# Fitting a nanobody to an MmcQ/YjbR family protein

How does a binder grip a surface where positive charges lie beside greasy side chains? Arginine and lysine need polar partners, while aromatic and aliphatic groups favor cover from water. This site, on an MmcQ/YjbR family DNA-binding protein from an unclassified Mumia, presents both demands. All structures and binding outcomes here are computational estimates, and none has been measured.

Target sequence: MAVIDDVRSLGSELERSYEVYVRGRLKFRVKQIVYVAFSLDERVMGFGFPKEERAGLVASAPNTFHLPSESDMRFSWVHADLAALDPREARELVVDAWRMVVPQKVSRAYDLIHPHGPG

Starting nanobody: QVQLQESGGGLVAAGGSLRLSCAASGNNSSILDGGWYRQAPGKERELVASIDWFGETEYADSVKGRFTISRDNAKNTVYLAMASLKPEDTAVYYCAAEVAIGTSDGGDLLRAGDYWGQGTQVTVSS

Computed backbone of the complex, before any changes:
């Protein structure tokens, strides 16, 4: 069962990433790109995820993953209930979302330092 | 390029109601998180209510039970329904929002900025 504190440190630790609070809600950004966002109660995590794969992700665990609202379907984005993830799963989703918003060299540098993924 | 346009302000008697609207414009813009702030003369700007992507709302204690924030994503608009208005609610009301804009280079990545409206006056007469 994951909580926001299982992933919070990644928002500032991943290269080029920073945290910001917008009206009490935590976001992880690279430049102006939001790649992870949390609900005010910190129970729901939105994250970047490829559009062509997300229907399969939701179908594989529909109590865990949800499509965004109709108006946001144009973005590569999915929602998850954090409590339905284990902490390692949650960290992997955050790192993979971050990979979508950094250059390939930055993503590869992470792999050299973390050959077994996020702890 | 992205603009937030408030409307619905005006003069109202104490006990009355108003509904403020904040519409985002601009190519391919979507309101992510929105909020209403107010600033009375000689006071600091304060958060009145906010609403996020997930629909979760937050209210200042001074307006709980009287004000309701809501959103209509199809219209790219955030609303503030104000009821049981008091003279103390007199202020300029500002919409603020994190707004996503489409990018040709990022395709479908969530490039977002923070925007403010120009404000709308609400005056509650005693």
């Amino acid at each position: 069962m994951a909580v926001i504190d299982d992933v919070r440190s990644l928002g500032s630790e991943l290269e080029r990433s920073y945290e910001v609070y917008v009206r009490g809600r935590l976001k992880f950004r690279v430049k102006q790109i939001v790649y992870v966002a949390f609900s005010l109660d910190e129970r729901v995590m939105g994250f970047g995820f490829p559009k062509e794969e997300r229907a399969g992700l939701v179908a594989s665990a529909p109590n865990t993953f949800h499509l965004p609202s109709e108006s946001d379907m144009r973005f590569s984005w999915v929602h998850a209930d954090l409590a339905a993830l284990d902490p390692r799963e949650a960290r992997e989703l955050v790192v993979d979302a971050w990979r979508m918003v950094v250059p390939q060299k930055v993503s590869r540098a992470y792999d050299l330092i973390h050959p077994h993924g996020p702890g | 390029q992205v603009q937030l346009q408030e409307s619905g302000g005006g003069l109202v008697a104490a006990g009355g109601s108003l509904r403020l609207s904040c519409a985002a414009s601009g190519n391919n813009s979507s309101i992510l998180d929105g909020g209403w702030y107010r600033q009375a003369p000689g006071k600091e700007r304060e958060l009145v209510a906010s609403i996020d992507w997930f629909g979760e709302t937050e209210y200042a204690d001074s307006v709980k039970g009287r004000f309701t924030i809501s959103r209509d994503n199809a219209k790219n608009t955030v609303y503030l329904a104000m009821a049981s208005l008091k003279p103390e609610d007199t202020a300029v009301y500002y919409c603020a929002a994190e707004v996503a804009i489409g990018t040709s280079d990022g395709g479908d990545l969530l490039r977002a900025g923070d925007y403010w409206g120009q404000g709308t006056q609400v005056t509650v007469s005693s």

Residues are numbered sequentially along each chain, without an antibody numbering scheme. Every substitution is in the nanobody, and each mutant is compared with the reference, the best design so far.

## S29I and A96H

Is the S29I/A96H mutant predicted to bind more strongly than the reference? No, far more weakly. Binder position 29 only grazes target R74 before and after. In CDR3, H96 gains packing and a hydrogen bond with target R23, which alanine hardly reached. These added contacts do not explain the loss.

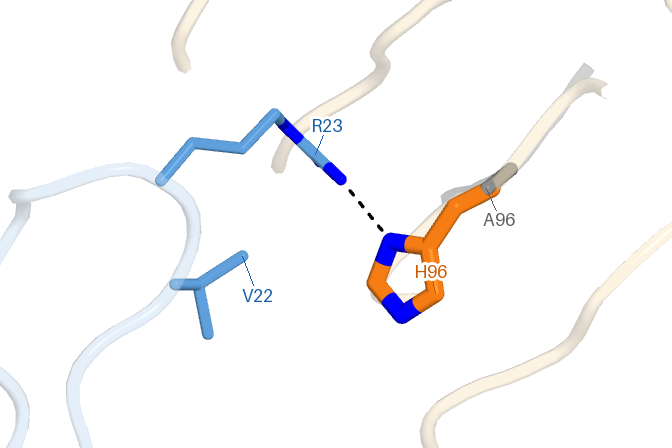
A96H beside target V22 and R23, with the old side chain gray, the new one orange and target residues blue. In every panel, a dashed line is a polar contact in that particular model; the text goes by what most predictions agree on, which may be fewer bonds.

## S30I, G35K and L110D

Is the S30I/G35K/L110D mutant worth pursuing? No, predicted binding is far worse, and no reliable pose emerges. In the reference, S30 hydrogen-bonds to target R74, G35 lies near target R23, and L110 rests against target V34, F75 and W77. A lost hydrogen bond, lysine beside arginine, or charge in a greasy patch could each contribute.

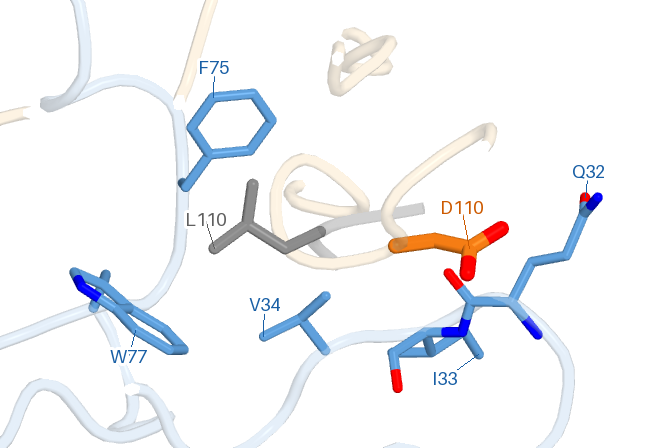
L110D overlaid on the reference pose, with target Q32, I33, V34, F75 and W77.

## G34S and D52N

Do G34S and D52N weaken or strengthen predicted binding? They weaken it greatly. Binder position 34 stays marginal to target R23. In CDR2, N52 still lies against target R25 but lacks aspartate's salt bridge to it and hydrogen bond to the target's L40 backbone. Binder S50 and E56 also lose hydrogen bonds to R25, suggesting that the charge organizes a wider network.

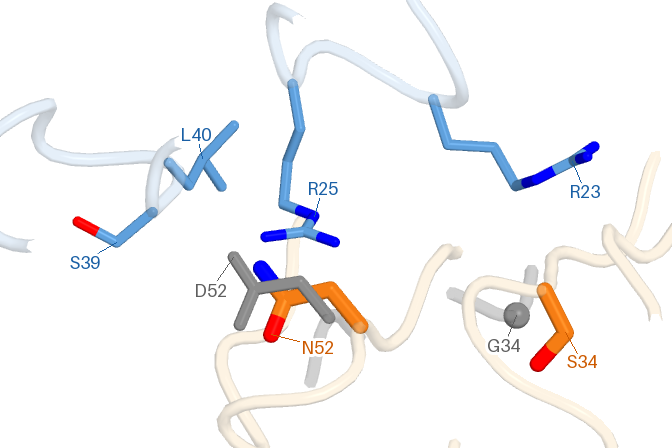
D52N and G34S with target R23, R25, S39 and L40.

## S30A and L110D

Should the S30A/L110D mutant be considered a downgrade? Yes, a large predicted one, with no trustworthy pose. Alanine cannot make serine's hydrogen bond to target R74, and aspartate again replaces a leucine in hydrophobic surroundings. Burying that charge is plausibly costly, though position 30 changes too.

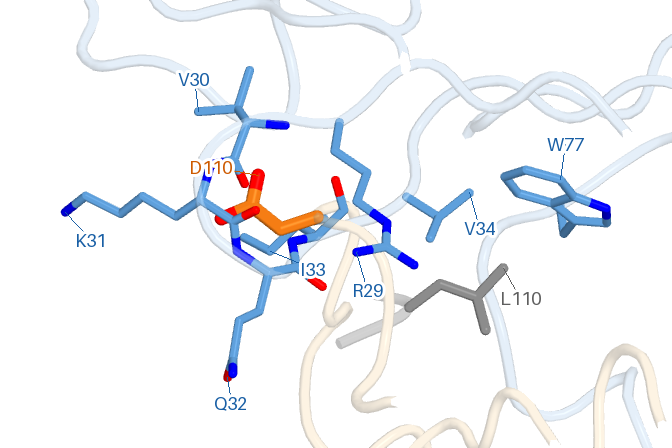
L110D overlaid on the reference pose, with target residues R29 through V34 and W77.

## D33N, T57L and R111D

How do D33N, T57L and R111D affect the modelled bound state? They destabilize it severely, leaving its geometry uncertain. Binder T57 and R111 only skim the target in the reference, whereas D33 forms a salt bridge with target K27. Neutralizing D33 is a possible cause, but the substitutions cannot be separated.

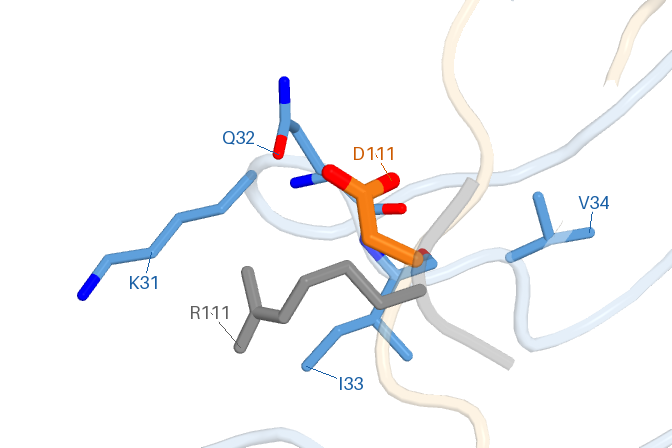
R111D overlaid on the reference pose, with target K31, Q32, I33 and V34.

## F54L, L110S and R111G

Tighter or looser binding after F54L, L110S and R111G? Much looser, the prediction says, with no dependable pose. Binder F54 normally nestles among target F38, S39, V44, G46 and H79. Shrinking it while making position 110 small and polar probably undermines both hydrophobic patches, and G111 may add flexibility.

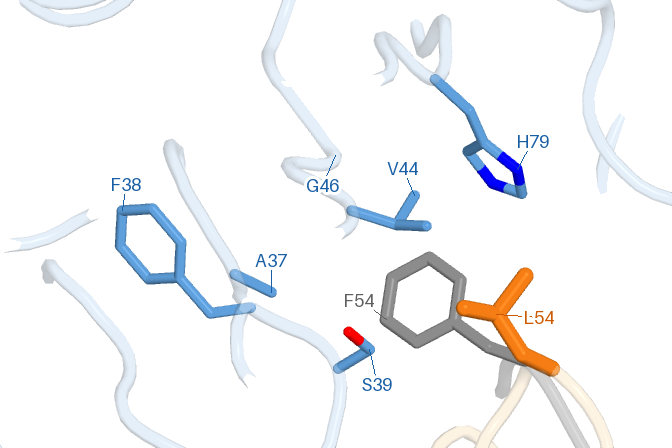
F54L with target A37, F38, S39, V44, G46 and H79.

## S30N and G102A

Is the S30N/G102A mutant a stronger binder? Yes, stronger in the prediction, and it becomes the reference. In CDR1, N30 stays against target F75 and exchanges serine's hydrogen bond to R74 for bonds to target D72 and the S71 backbone. Binder N28 gains a hydrogen bond to R74, while A102 remains peripheral. The amide's longer reach may explain the gain, although it is not tested alone.

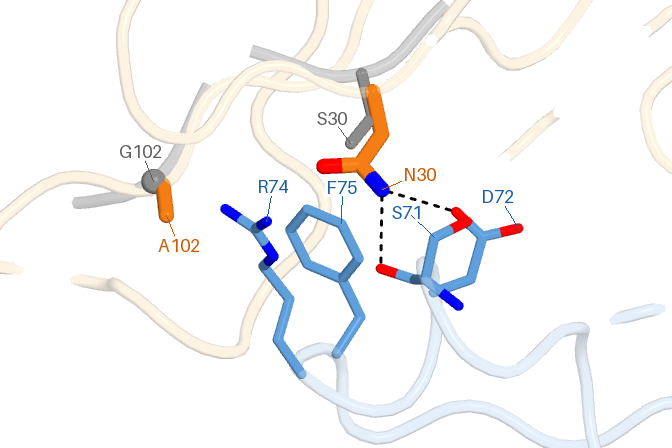
S30N and G102A with target S71, D72, R74 and F75.

## D33R and W53N

Is the D33R/W53N mutant worth pursuing? No, computed binding is far worse, and the nanobody docks differently. R33 finds no lasting partner, whereas aspartate paired with target K27. W53 lay against target W77 and hydrogen-bonded to D72, but N53 meets target K31 instead. Charge reversal and loss of the large ring could both disfavor the original pose.

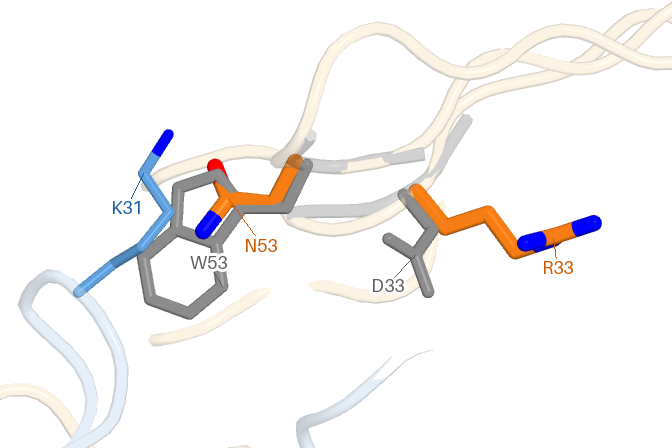
W53N and D33R near target K31, with the reference overlaid on the mutant's pose.

## F54L and E98G

Do F54L and E98G weaken or strengthen predicted binding? They weaken it. L54 retains target S39 and V44 but loses A37, F38, G46 and H79, suggesting that leucine underfills this pocket. G98 gives up glutamate's salt bridges to target K27 and R29, and binder W53 loses its hold on target D72 and W77.

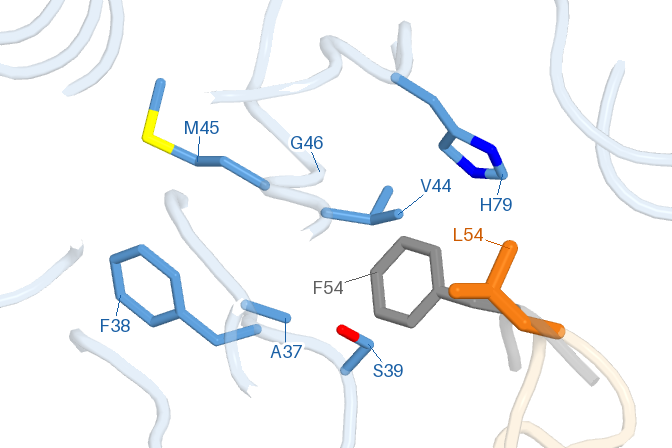
F54L with target A37, F38, S39, V44, M45, G46 and H79.

## G34S and E58H

Is the G34S/E58H mutant a downgrade? Yes, by prediction. S34 again only brushes target R23, and H58 loses most of glutamate's contact with target L40. Binder D114 also loses the salt bridge it makes to R23 in this reference. Removing an acid near this basic surface may hurt, but G34S could share the blame.

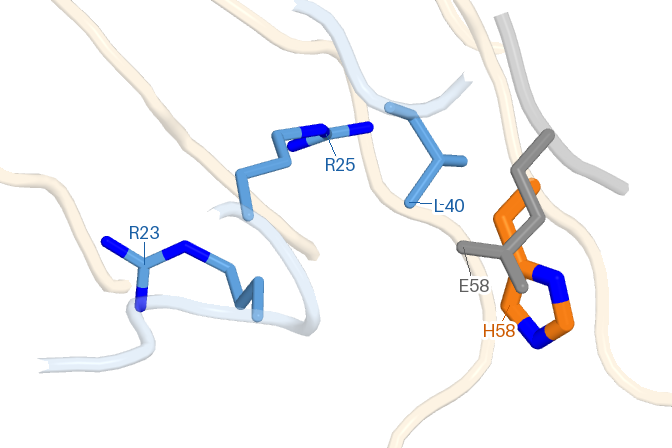
E58H with target R23, R25 and L40.

## N30Q and D52N

What do N30Q and D52N do to the modelled bound state? They destabilize it greatly. Q30 keeps target F75 but loses the hydrogen bonds to S71 and D72, perhaps because its amide extends too far. N52 again forfeits the salt bridge to target R25 and the bond to the L40 backbone.

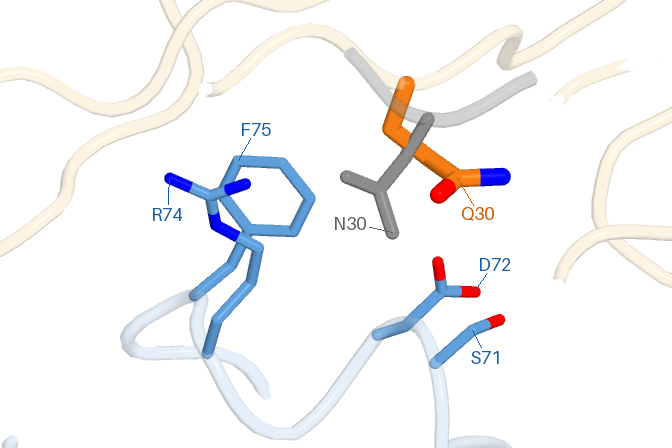
N30Q with target S71, D72, R74 and F75.

## E56V and I101T

Tighter or looser after E56V and I101T? Tighter, as computed, and both are carried into the new reference. Binder E56 sat close to target D41, another negative charge. Valine keeps the backbone hydrogen bond to target R25 and lies against L40 and D41, so relief of repulsion is a likely benefit. T101 comes just within reach of target F75, where isoleucine had no stable contact.

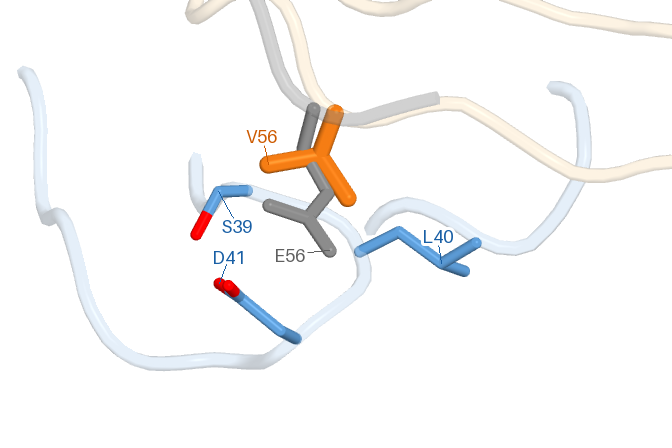
E56V with target S39, L40 and D41.

## S50D and L110V

Is the S50D/L110V mutant a stronger binder? No, it is predicted to be about equivalent, so the reference stands. D50 trades serine's hydrogen bond to target R25 for a salt bridge but gives up packing against R23. V110 preserves leucine's backbone bond to target V34 and contact with F75 and W77, and adds packing against V34. Both may be neutral, or their effects may cancel.

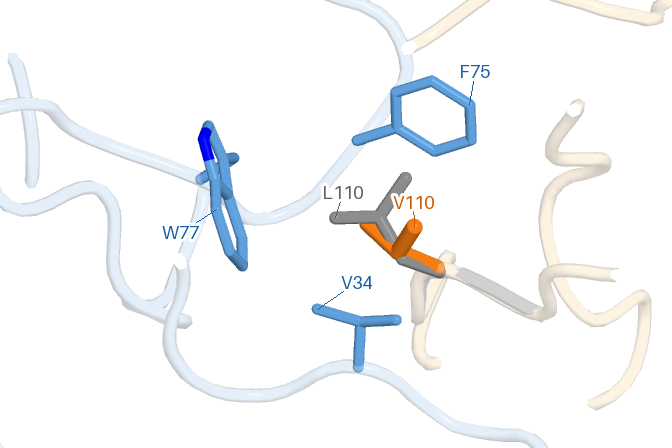
L110V with target V34, F75 and W77.

## S29I, L110I and D114E

Is the S29I/L110I/D114E mutant worth pursuing? Yes, predicted binding improves, and it becomes the reference. I29 still only grazes target R74, I110 keeps leucine's contacts, and E114 retains the salt bridge to target R23. Framework residues Y37 and L47 gain contacts with R23, which may help, though binder E58 loses a salt bridge to target R25. The presence of S29I here suggests that A96H was the liability in their earlier pairing.

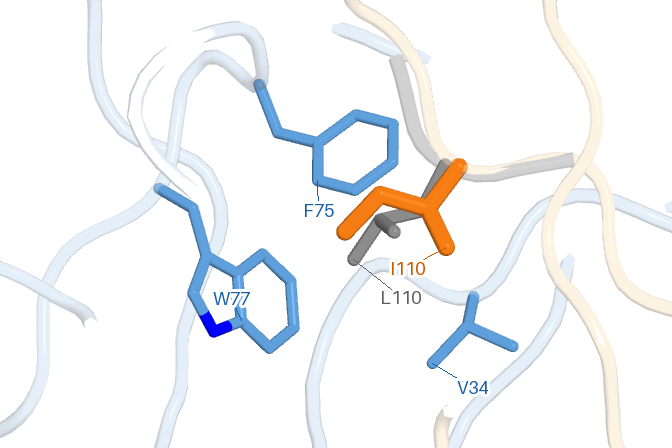
L110I with target V34, F75 and W77.

## D52N and F54Y

Do D52N and F54Y weaken or strengthen predicted binding? They weaken it sharply. The pose shifts, N52 loses target R25, and Y54 leaves the pocket phenylalanine occupied. Tyrosine's hydroxyl may fit poorly, but every mutant carrying D52N fares badly, so the ring change cannot be judged separately.

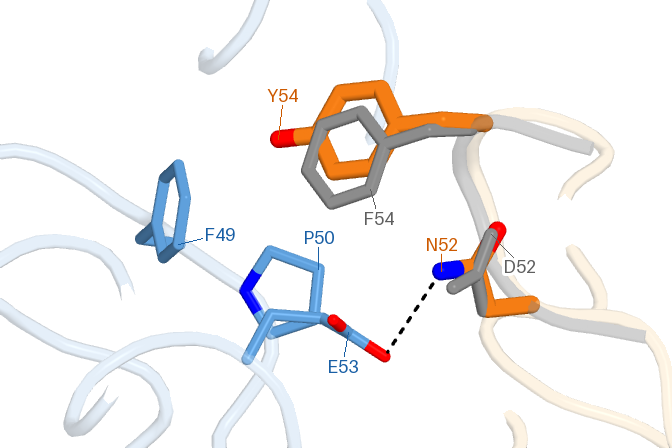
F54Y and D52N near target F49, P50 and E53, with the reference overlaid on the mutant's pose.

## S50R, E58F and E98V

Is the S50R/E58F/E98V mutant a downgrade? Yes, a large one by prediction, and no credible pose is found. R50 brings positive charge to where serine met target R23 and R25. F58 replaces an acid beside target L40, and V98 cannot form glutamate's salt bridge to target K27. Together they probably spoil the charge match.

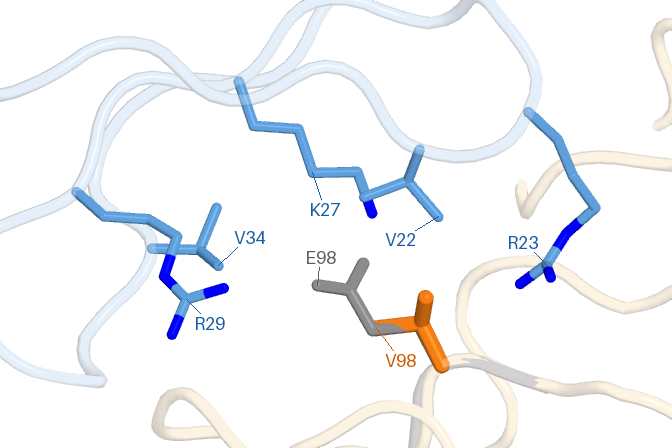
E98V overlaid on the reference pose, with target V22, R23, K27, R29 and V34.

## What does this target want from a binder?

The best design carries S29I, S30N, E56V, I101T, G102A, L110I and D114E. Its modelled interface is confident, and its predicted binding is far better than the start's.

Final nanobody: QVQLQESGGGLVAAGGSLRLSCAASGNNINILDGGWYRQAPGKERELVASIDWFGVTEYADSVKGRFTISRDNAKNTVYLAMASLKPEDTAVYYCAAEVATATSDGGDLIRAGEYWGQGTQVTVSS

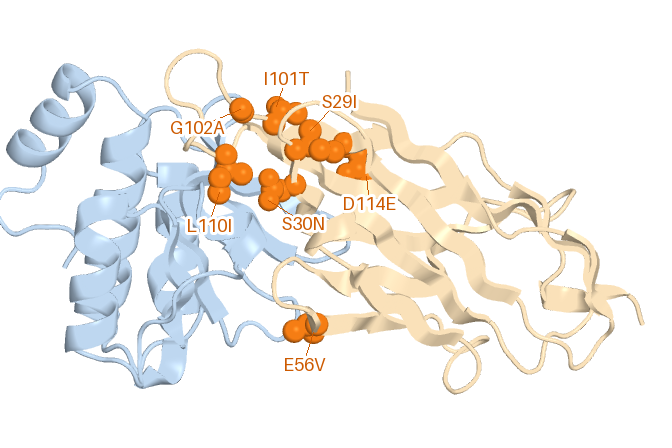
The final complex, with the target pale blue, the binder pale orange and side chains that differ from the start as orange spheres.

The predictions favor acids facing the target's basic residues: binder D52 at R25, D33 and E98 at K27, and E114 at R23. More negative charge is not always useful, since the mutant with D50 gains nothing and neutral V56 appears to suit target L40 and D41.

They also favor well-covered hydrophobic patches, with binder F54 in the pocket around target F38, V44 and H79, and W53 against target W77. Position 110 suits isoleucine, leucine or valine against target F75 and W77, with its backbone bonded to target V34. At binder position 30, asparagine seems the right length to link target S71, D72 and R74.

The predictions discourage neutralizing binder D52, D33 or E98, adding positive charge near target R23, R25 or K27, shrinking the aromatics at 53 and 54, and making position 110 polar. Because every mutant combines substitutions, these preferences remain inferences, best supported where they recur, as at positions 52 and 110.